# Mutating an antibody Fv against CutA

The target is the divalent-cation tolerance protein CutA from Thermoprotei.

Target sequence: MAALVVLVTAPKGDGTRIAKELLDGKVAACVNVIPGVHSSYWWEGKVEEAEEDLLIIKTTEEAYDRLEELIRRVHPYKVPEVLALRVERGLPEYLSWLEGSVSPRGQQAKA

Starting Fv sequence: VH: QVQLVQSGAEVKKPGASVKVSCKAFGYTFSPLALHWVRQAPGQGLEWVGWIIPSSGETNYAQKFQGRVTMTRDTSISTAYMELSRLRSDDTAVYYCARALTPRRPGLIWGQGTMVTVSS VL: DIQMTQSPSSVSASVGDRVTIACRASESIEIKLNWYQQRPGKAPQLLIYAASFLESGVPSRFSGSGSGTDFTLTINSLQPEDFATYYCQQDFSERLTFGGGTKLEIK

The two are predicted to dock like this:
């Protein structure tokens, strides 16, 4: 199992909608939404600026392609920022829960 | 901020070809598509196709396949749309349009080029 | 291709009125819908992108809503400069399509 933290930015105020879409699509176990992000970036020779939300998405390598595809469909940007970071270490119980929450092999039966 | 400036009006006879230009000011062409959209007098907007200026890759609406060719000259930041075998129903204003940034979908538009096809 | 159907095709209204314009896609486009205003003799100008996001410089009397297949543009308290034609456009597909337009005329 390889866990990922995926960073995505979104228009100010839209992060919670996107987070819900990703959770409903079962491509993420957890999404943190941080409002109040001031972004500066180069575009065509100029520094552009935007106010954004930051999404911190917890998922797995196995779910990443489904996550990316869903982001492309629901994200309001034409080319959204989507960057995956591999989790080197984590609390074992948390990582186990993360993997179980996004398993592509059907839903686990639990009492 | 970004401006798309198009070539002037054209009058053509049926069967001829027309080549419309679209110059982007103030930057090198990006990997974002440049669209061509036309509007017949009193009618709505109709997508003709796109070209990606950095690569030259194109995609045409099925209605225009075989009659339209889109090209670009990156040394002068200019894209072109050529429509051949013109008919009277090709009379329209032709616009070029592109997204402003990767974060903002939706198009910014050139001023339009009127192409009139009459016998 | 994804067909976009706009209604009504025209609306007569007075300054100060509230107007709602509908746009329907033939299949789900999620939120990938843009709205443009076109004044006579001018190129279209972007008003709303991604269904509900207001373009910079556009007055707050404009708003958009919807997702999936059904979308609306609302103009509150019409001003003289708002009498124009409005188009919806999807960019869910690489092959763009536009609604047929709604002409907003002064009563």
């Amino acid at each position: 199992m390889a866990a990922l933290v995926v960073l995505v930015t979104a228009p100010k105020g839209d992060g919670t909608r996107i987070a819900k879409e990703l959770l409903d699509g079962k491509v993420a176990a957890c999404v943190n939404v941080i409002p109040g992000v001031h972004s500066s970036y180069w575009w065509e020779g100029k520094v552009e600026e935007a106010e954004e939300d930051l999404l911190i998405i917890k998922t797995t390598e196995e779910a990443y392609d489904r996550l990316e595809e869903l982001i492309r469909r629901v994200h309001p940007y034409k080319v959204p920022e989507v960057l995956a970071l591999r989790v080197e270490r984590g609390l074992p119980e948390y990582l186990s829960w993360l993997e179980g929450s996004v398993s592509p092999r059907g839903q686990q039966a639990k009492a | 901020q970004v401006q798309l400036v198009q070539s002037g009006a054209e009058v053509k006879k049926p069967g001829a070809s027309v080549k419309v230009s679209c110059k982007a000011f103030g930057y090198t062409f990006s990997p974002l598509a440049l669209h061509w959209v036309r509007q017949a007098p009193g009618q709505g907007l109709e997508w003709v196709g796109w070209i990606i200026p950095s690569s030259g890759e194109t995609n045409y609406a099925q209605k225009f396949q075989g009659r339209v060719t889109m090209t670009r000259d990156t040394s002068i930041s200019t894209a072109y749309m050529e429509l051949s075998r013109l008919r009277s129903d090709d009379t329209a204003v032709y616009y070029c349009a592109r997204a402003l940034t990767p974060r903002r979908p939706g198009l910014i538009w050139g001023q339009g080029t009127m192409v009139t096809v009459s016998s | 291709d994804i067909q976009m159907t706009q209604s009504p095709s025209s609306v007569s209204a007075s300054v100060g009125d509230r107007v709602t314009i509908a746009c329907r896609a033939s299949e789900s486009i999620e939120i990938k819908l843009n709205w443009y205003q076109q004044r006579p003799g001018k190129a279209p100008q972007l008003l709303i992108y991604a269904a509900s996001f207001l373009e910079s410089g556009v007055p707050s009397r404009f708003s958009g809503s919807g997702s999936g297949t059904d979308f609306t543009l609302t103009i509150n308290s019409l001003q003289p400069e708002d009498f124009a034609t409005y188009y919806c456009q999807q960019d869910f597909s690489e092959r763009l399509t536009f609604g047929g337009g709604t002409k907003l005329e002064i009563k």

Every structure and binding outcome described here is computed, and none has been measured.

## Trial 1: H:P102M and L:K32N

Predicted affinity is far lower with H:P102M and L:K32N. (H: and L: mark the binder's heavy and light chains, target residues have no prefix, and each chain is numbered sequentially.)

In the starting design, H:P102 in CDR-H3 rests against W43 and V79 and makes backbone hydrogen bonds with K78 and V79. L:K32 in CDR-L1 hydrogen-bonds to the backbone of R72 and H75. Methionine removes proline's restraint on the loop, and asparagine may be too short to reach as lysine does. The mutant cannot be placed reliably on CutA, so both explanations are inferences. The starting Fv remains the working design, the best so far and the basis for the next trial.

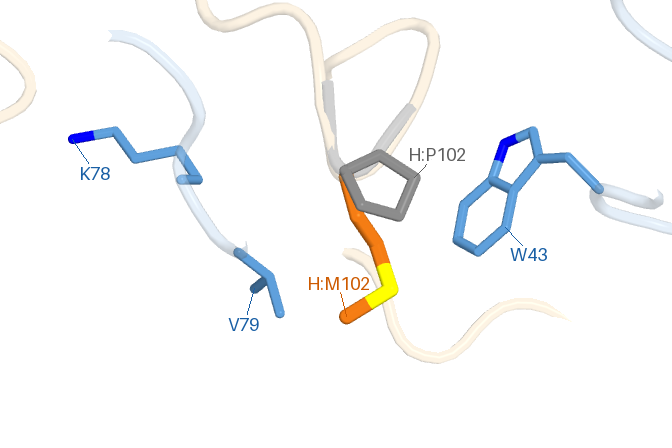
H:P102M beside target W43, K78 and V79, with the old side chain in gray, the new one in orange and target residues in blue. Here and below, any dashes link polar atoms that lie close in one sampled model; the text goes by what most predictions agree on, which may be fewer bonds.

## Trial 2: H:T101I

H:T101I is predicted to impair binding. Both side chains at this CDR-H3 position lie against W43, and isoleucine would seem a natural partner for an indole ring. The losses appear nearby: H:L32 leaves W43, H:L100 loses its backbone hydrogen bond to W43, and H:R103 no longer fits closely against E52. The larger side chain may shift the loop in this setting. The working design keeps threonine.

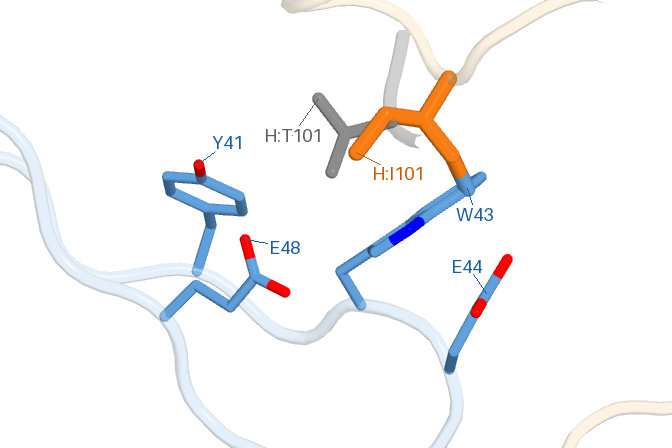
H:T101I with target Y41, W43, E44 and E48.

## Trial 3: H:S30Y, H:P31L and L:F92Y

The combination of H:S30Y, H:P31L and L:F92Y is computed to be strongly unfavorable. All three original residues are peripheral. In CDR-H1, H:S30 grazes W43 and E44 and H:P31 grazes W43, while L:F92 in CDR-L3 only just reaches R73. The mutant yields no trustworthy complex, and these faint contacts do not explain so large a loss. Added bulk or the loss of proline might reshape CDR-H1. None of the mutations is kept.

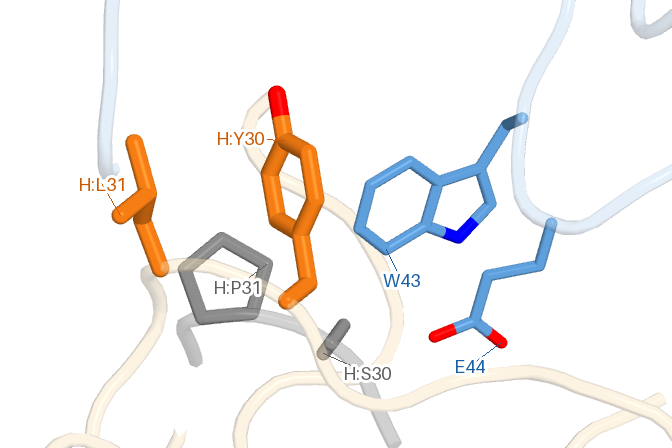
H:S30Y and H:P31L near target W43 and E44.

## Trial 4: L:E30Y

With L:E30Y, predicted affinity is higher. The original CDR-L1 glutamate lies against R73 but also sits near E21, another negative charge. Tyrosine removes that pairing and contacts both R73 and V74 on a target helix. Relief of repulsion and broader packing probably both help, even though H:R103 loses its close fit with E52 and its salt bridge to E81. As the only change, L:E30Y can be credited with the gain, and it enters the working design.

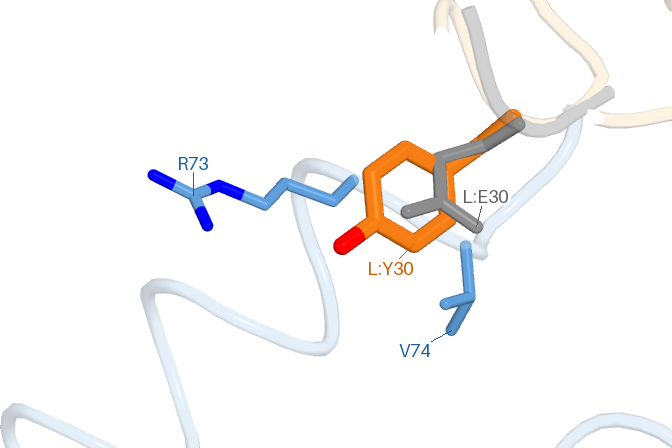
L:E30Y alongside target R73 and V74.

## Trial 5: H:S30Y, H:R103Y and H:P105Q

Together, H:S30Y, H:R103Y and H:P105Q are predicted to impair binding severely. H:R103 in CDR-H3 lies against Y41 and Y77 and forms a salt bridge with E52. Tyrosine could offer packing but cannot supply the positive charge. H:S30 and H:P105 only skim the target, so the arginine is the likeliest source of the loss, although no dependable model of the mutant complex is available to check this. The working design is unchanged.

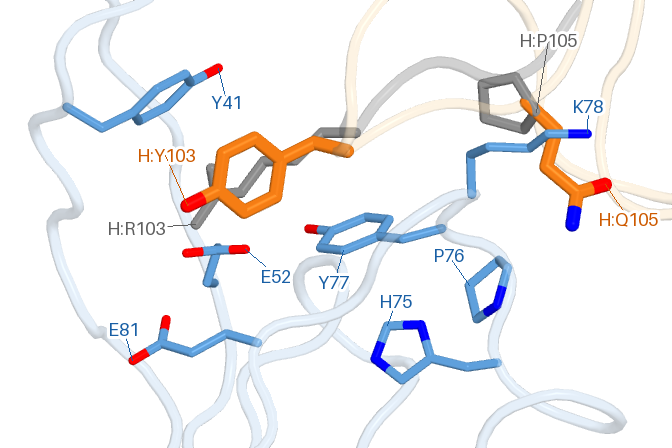
H:R103Y and H:P105Q among target residues including Y41, E52, Y77 and E81.

## Trial 6: H:L32Q and L:A50L

Predicted affinity is much lower after H:L32Q and L:A50L. In the working design, H:L32 in CDR-H1 contacts W43 and K78, and L:A50 in CDR-L2 sits against P76. Glutamine makes a hydrophobic contact polar, while leucine may crowd a space that suits a methyl group. The mutant's placement is too uncertain to show which matters, and both mutations are dropped.

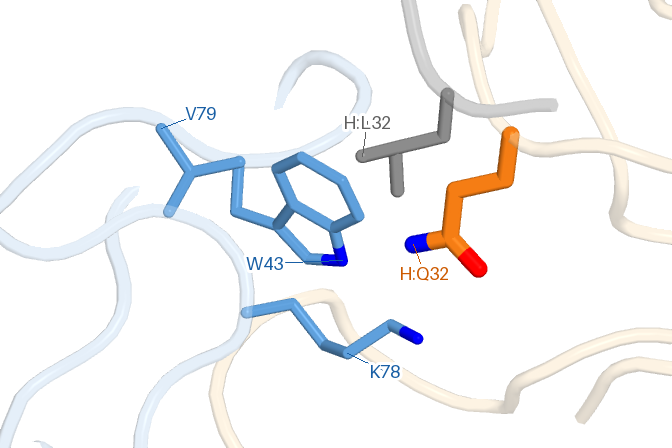
H:L32Q with target W43, K78 and V79.

## Trial 7: H:T101N and H:P105A

The pair H:T101N and H:P105A is computed to be favorable. Asparagine keeps the contact with W43, and alanine, like the proline before it, only brushes P76 and K78. H:R103 regains its close fit against E52, while H:L32 and H:A99 lose contact with K78. This suggests that CDR-H3 settles differently, perhaps because a proline restraint is gone, but the effects of the two mutations cannot be separated. Both join the working design.

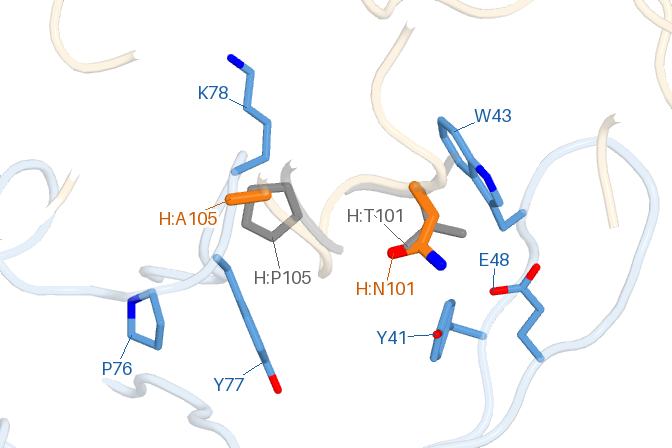
H:T101N and H:P105A near target residues including W43, P76 and K78.

## Trial 8: H:N101S and H:P102I

H:N101S with H:P102I gives lower predicted affinity. Serine still meets W43, and isoleucine preserves proline's contacts with W43 and V79, along with the backbone hydrogen bonds to K78 and V79. The visible loss is next door, where H:R103 again fits less closely against E52. These positions may help orient the arginine, though the same loss accompanies a gain in trial 4 and is only a partial explanation. Neither mutation is retained.

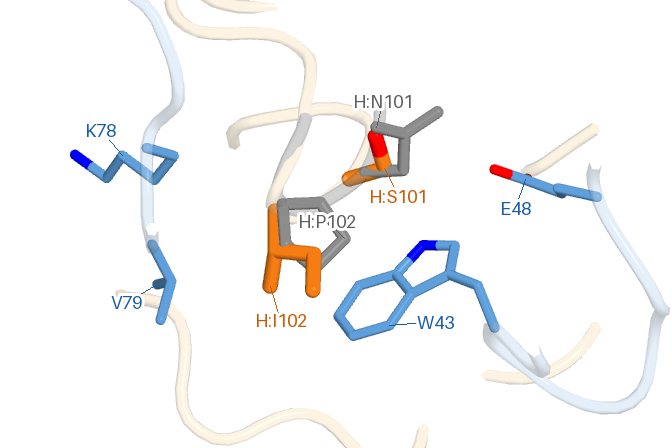
H:N101S and H:P102I beside target W43, E48, K78 and V79.

## Trial 9: H:S30K and H:R103M

Introducing H:S30K and H:R103M is computed to be highly unfavorable. No convincing bound arrangement emerges. Methionine resembles the long, nonpolar stem of arginine and might still lie against Y41 and Y77, but it cannot form the salt bridge to E52. This points to a need for charge, with one caution: as in trial 5, the peripheral H:S30 also becomes larger. The working design stays as it is.

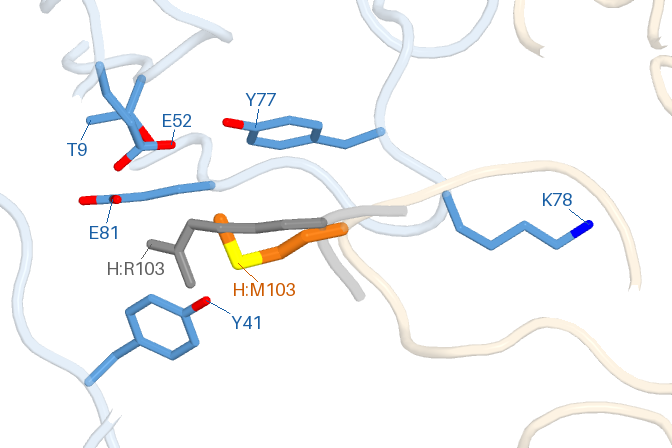
H:R103M among target residues including Y41, E52, Y77 and E81.

## Trial 10: H:P102E and H:R103L

H:P102E and H:R103L are predicted to impair binding greatly. Leucine removes the charge that pairs with E52. Glutamate replaces a proline resting on W43 and V79 and brings a negative charge toward a region that already holds E52 and E81. An electrostatic mismatch is plausible, although the complex cannot be modelled with confidence. Both mutations are discarded.

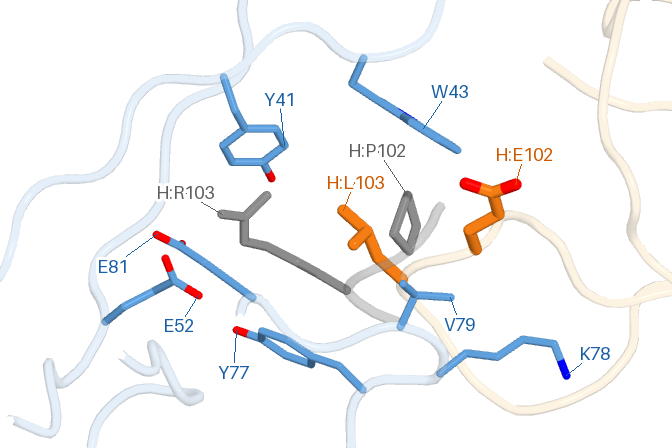
H:P102E and H:R103L with target residues including W43, E52, V79 and E81.

## Trial 11: H:N101I, H:R104S and L:Y49W

H:N101I, H:R104S and L:Y49W together are predicted to improve binding. Isoleucine keeps the W43 contact and also reaches K78 and V79. Where H:R104 only grazes K78, serine forms a main-chain hydrogen bond with it. In the light-chain framework, tryptophan turns a glancing contact with P76 into packing against P76 and Y77.

The surroundings shift too. H:L32 moves from W43 to V79, H:A99 regains K78, and H:P102 meets Y41. The H:R98 salt bridge to E44 and the H:L100 hydrogen bond to W43 are lost. A closer fit along the P76–V79 loop appears to outweigh these losses.

Isoleucine at H:101 is unfavorable alone in trial 2, so either its new neighbors accommodate it or the other mutations compensate for it. All three are carried into the working design.

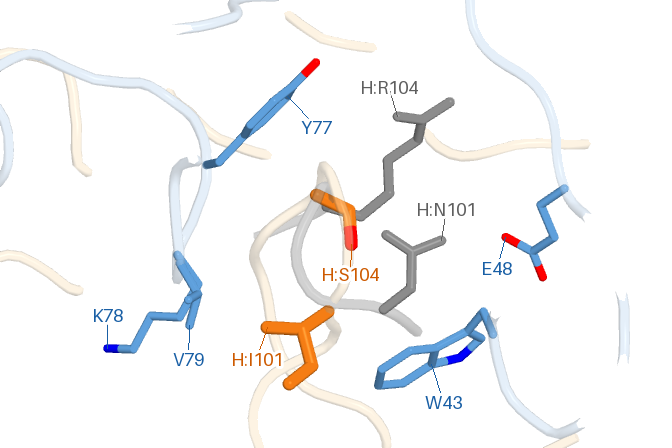
H:N101I and H:R104S beside target W43, E48, Y77, K78 and V79.

## Trial 12: H:Y27F, H:A99Y and L:Y30Q

Predicted affinity is lower with H:Y27F, H:A99Y and L:Y30Q. Phenylalanine in CDR-H1 makes firmer contact with E44, and the new CDR-H3 tyrosine meets K78 as alanine does. Glutamine at L:30, however, keeps V74 while losing R73, and H:I101 separates from W43. The result fits a preference for an aromatic ring at L:30, but extra bulk at H:99 could also disturb CDR-H3. The set is not adopted.

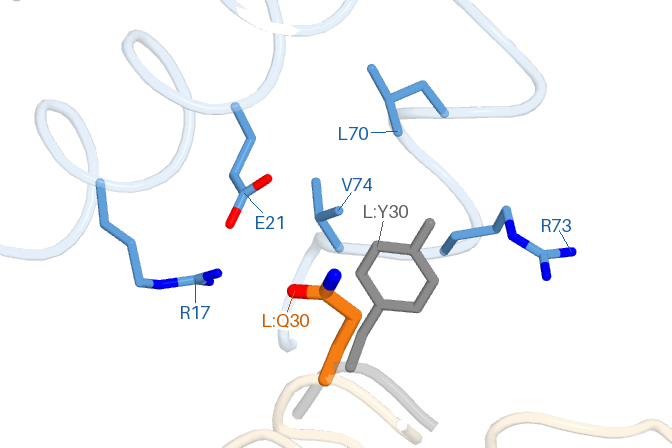
L:Y30Q with target R17, E21, L70, R73 and V74.

## Trial 13: H:Y27K and L:F53H

H:Y27K and L:F53H leave predicted affinity about the same. Lysine rests against E44 and gains a backbone hydrogen bond to it, where tyrosine makes only slight contact. In CDR-L2, L:F53 covers P11, D14 and P76, whereas histidine keeps P11, hydrogen-bonds to D14 and loses P76. The polar gains may roughly offset the lost packing. The working design keeps its tyrosine and phenylalanine.

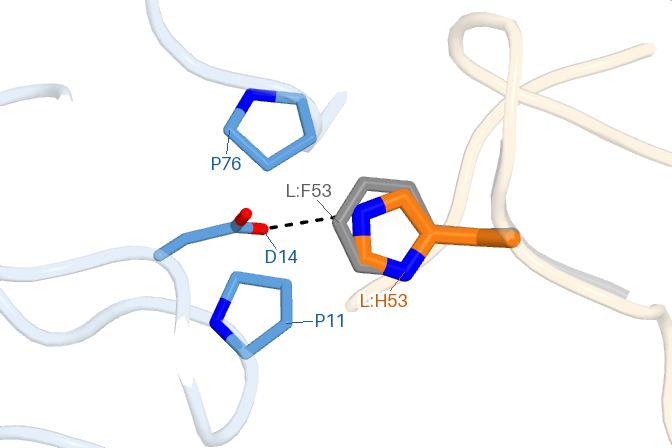
L:F53H next to target P11, D14 and P76.

## Trial 14: H:S104K

H:S104K is computed to be roughly neutral. The hydrogen bond to K78 persists, as is reasonable for a bond between backbone atoms, which may explain why such different side chains are tolerated. H:R98 recovers its salt bridge to E44 without a clear overall benefit. Serine stays in the working design.

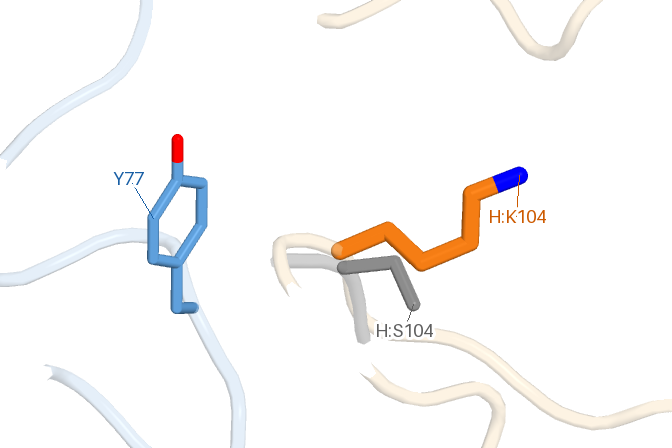
H:S104K near target Y77.

## Trial 15: H:P102S and L:F92N

With H:P102S and L:F92N, predicted affinity is essentially unchanged. Serine keeps the W43 contact, gives up Y41 and hydrogen-bonds to E48. Asparagine replaces phenylalanine's packing against R73 with a hydrogen bond. Each trades nonpolar contact for a polar one, and proline at H:102 appears dispensable in this setting. Neither mutation is carried forward.

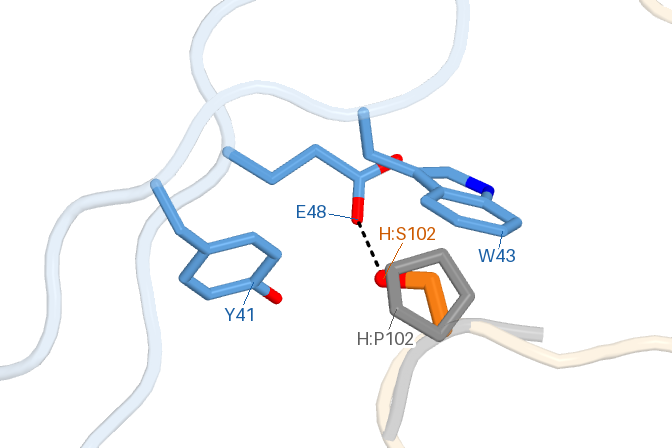
H:P102S beside target Y41, W43 and E48.

## The final design

The best design is the one from trial 11, and its predicted affinity is far higher than that of the starting Fv. It carries H:T101I, H:R104S, H:P105A, L:E30Y and L:Y49W, and its interface is modelled with confidence.

Final sequence: VH: QVQLVQSGAEVKKPGASVKVSCKAFGYTFSPLALHWVRQAPGQGLEWVGWIIPSSGETNYAQKFQGRVTMTRDTSISTAYMELSRLRSDDTAVYYCARALIPRSAGLIWGQGTMVTVSS VL: DIQMTQSPSSVSASVGDRVTIACRASESIYIKLNWYQQRPGKAPQLLIWAASFLESGVPSRFSGSGSGTDFTLTINSLQPEDFATYYCQQDFSERLTFGGGTKLEIK

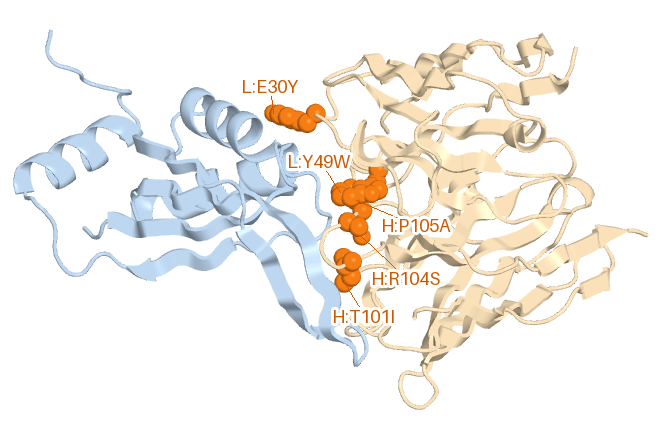
The final complex, with CutA in pale blue, the binder in pale orange and side chains that differ from the start as orange spheres.

## What CutA wants from a binder

The predictions favor arginine at H:103, lying against Y41 and Y77 and pairing with E52 and E81. Every uncharged replacement accompanies a large predicted loss, though none is tested alone.

They also favor a close fit along the P76–V79 loop. H:L32, H:I101 and L:W49 supply hydrophobic surface, with small side chains at H:99, H:105 and L:50. Target K78 forms a salt bridge with L:D91 and a backbone hydrogen bond with H:104, where serine and lysine both serve. The best choices at H:101 and H:102, beside W43, seem to depend on their neighbors.

On the light chain, the models prefer tyrosine to glutamate at L:30, against R73 and V74 and near the acidic E21. L:K32 reaches the backbone of R72 and H75, while L:53 and L:92 accept either phenylalanine or a suitable hydrogen-bonding residue in the combinations tried.

The predictions argue against removing the charge at H:103 or placing acidic side chains near the target's glutamates. More tentatively, because these changes come only in groups, they disfavor bulk at H:30, H:31 and L:50, a polar residue at H:32 and a shorter side chain at L:32.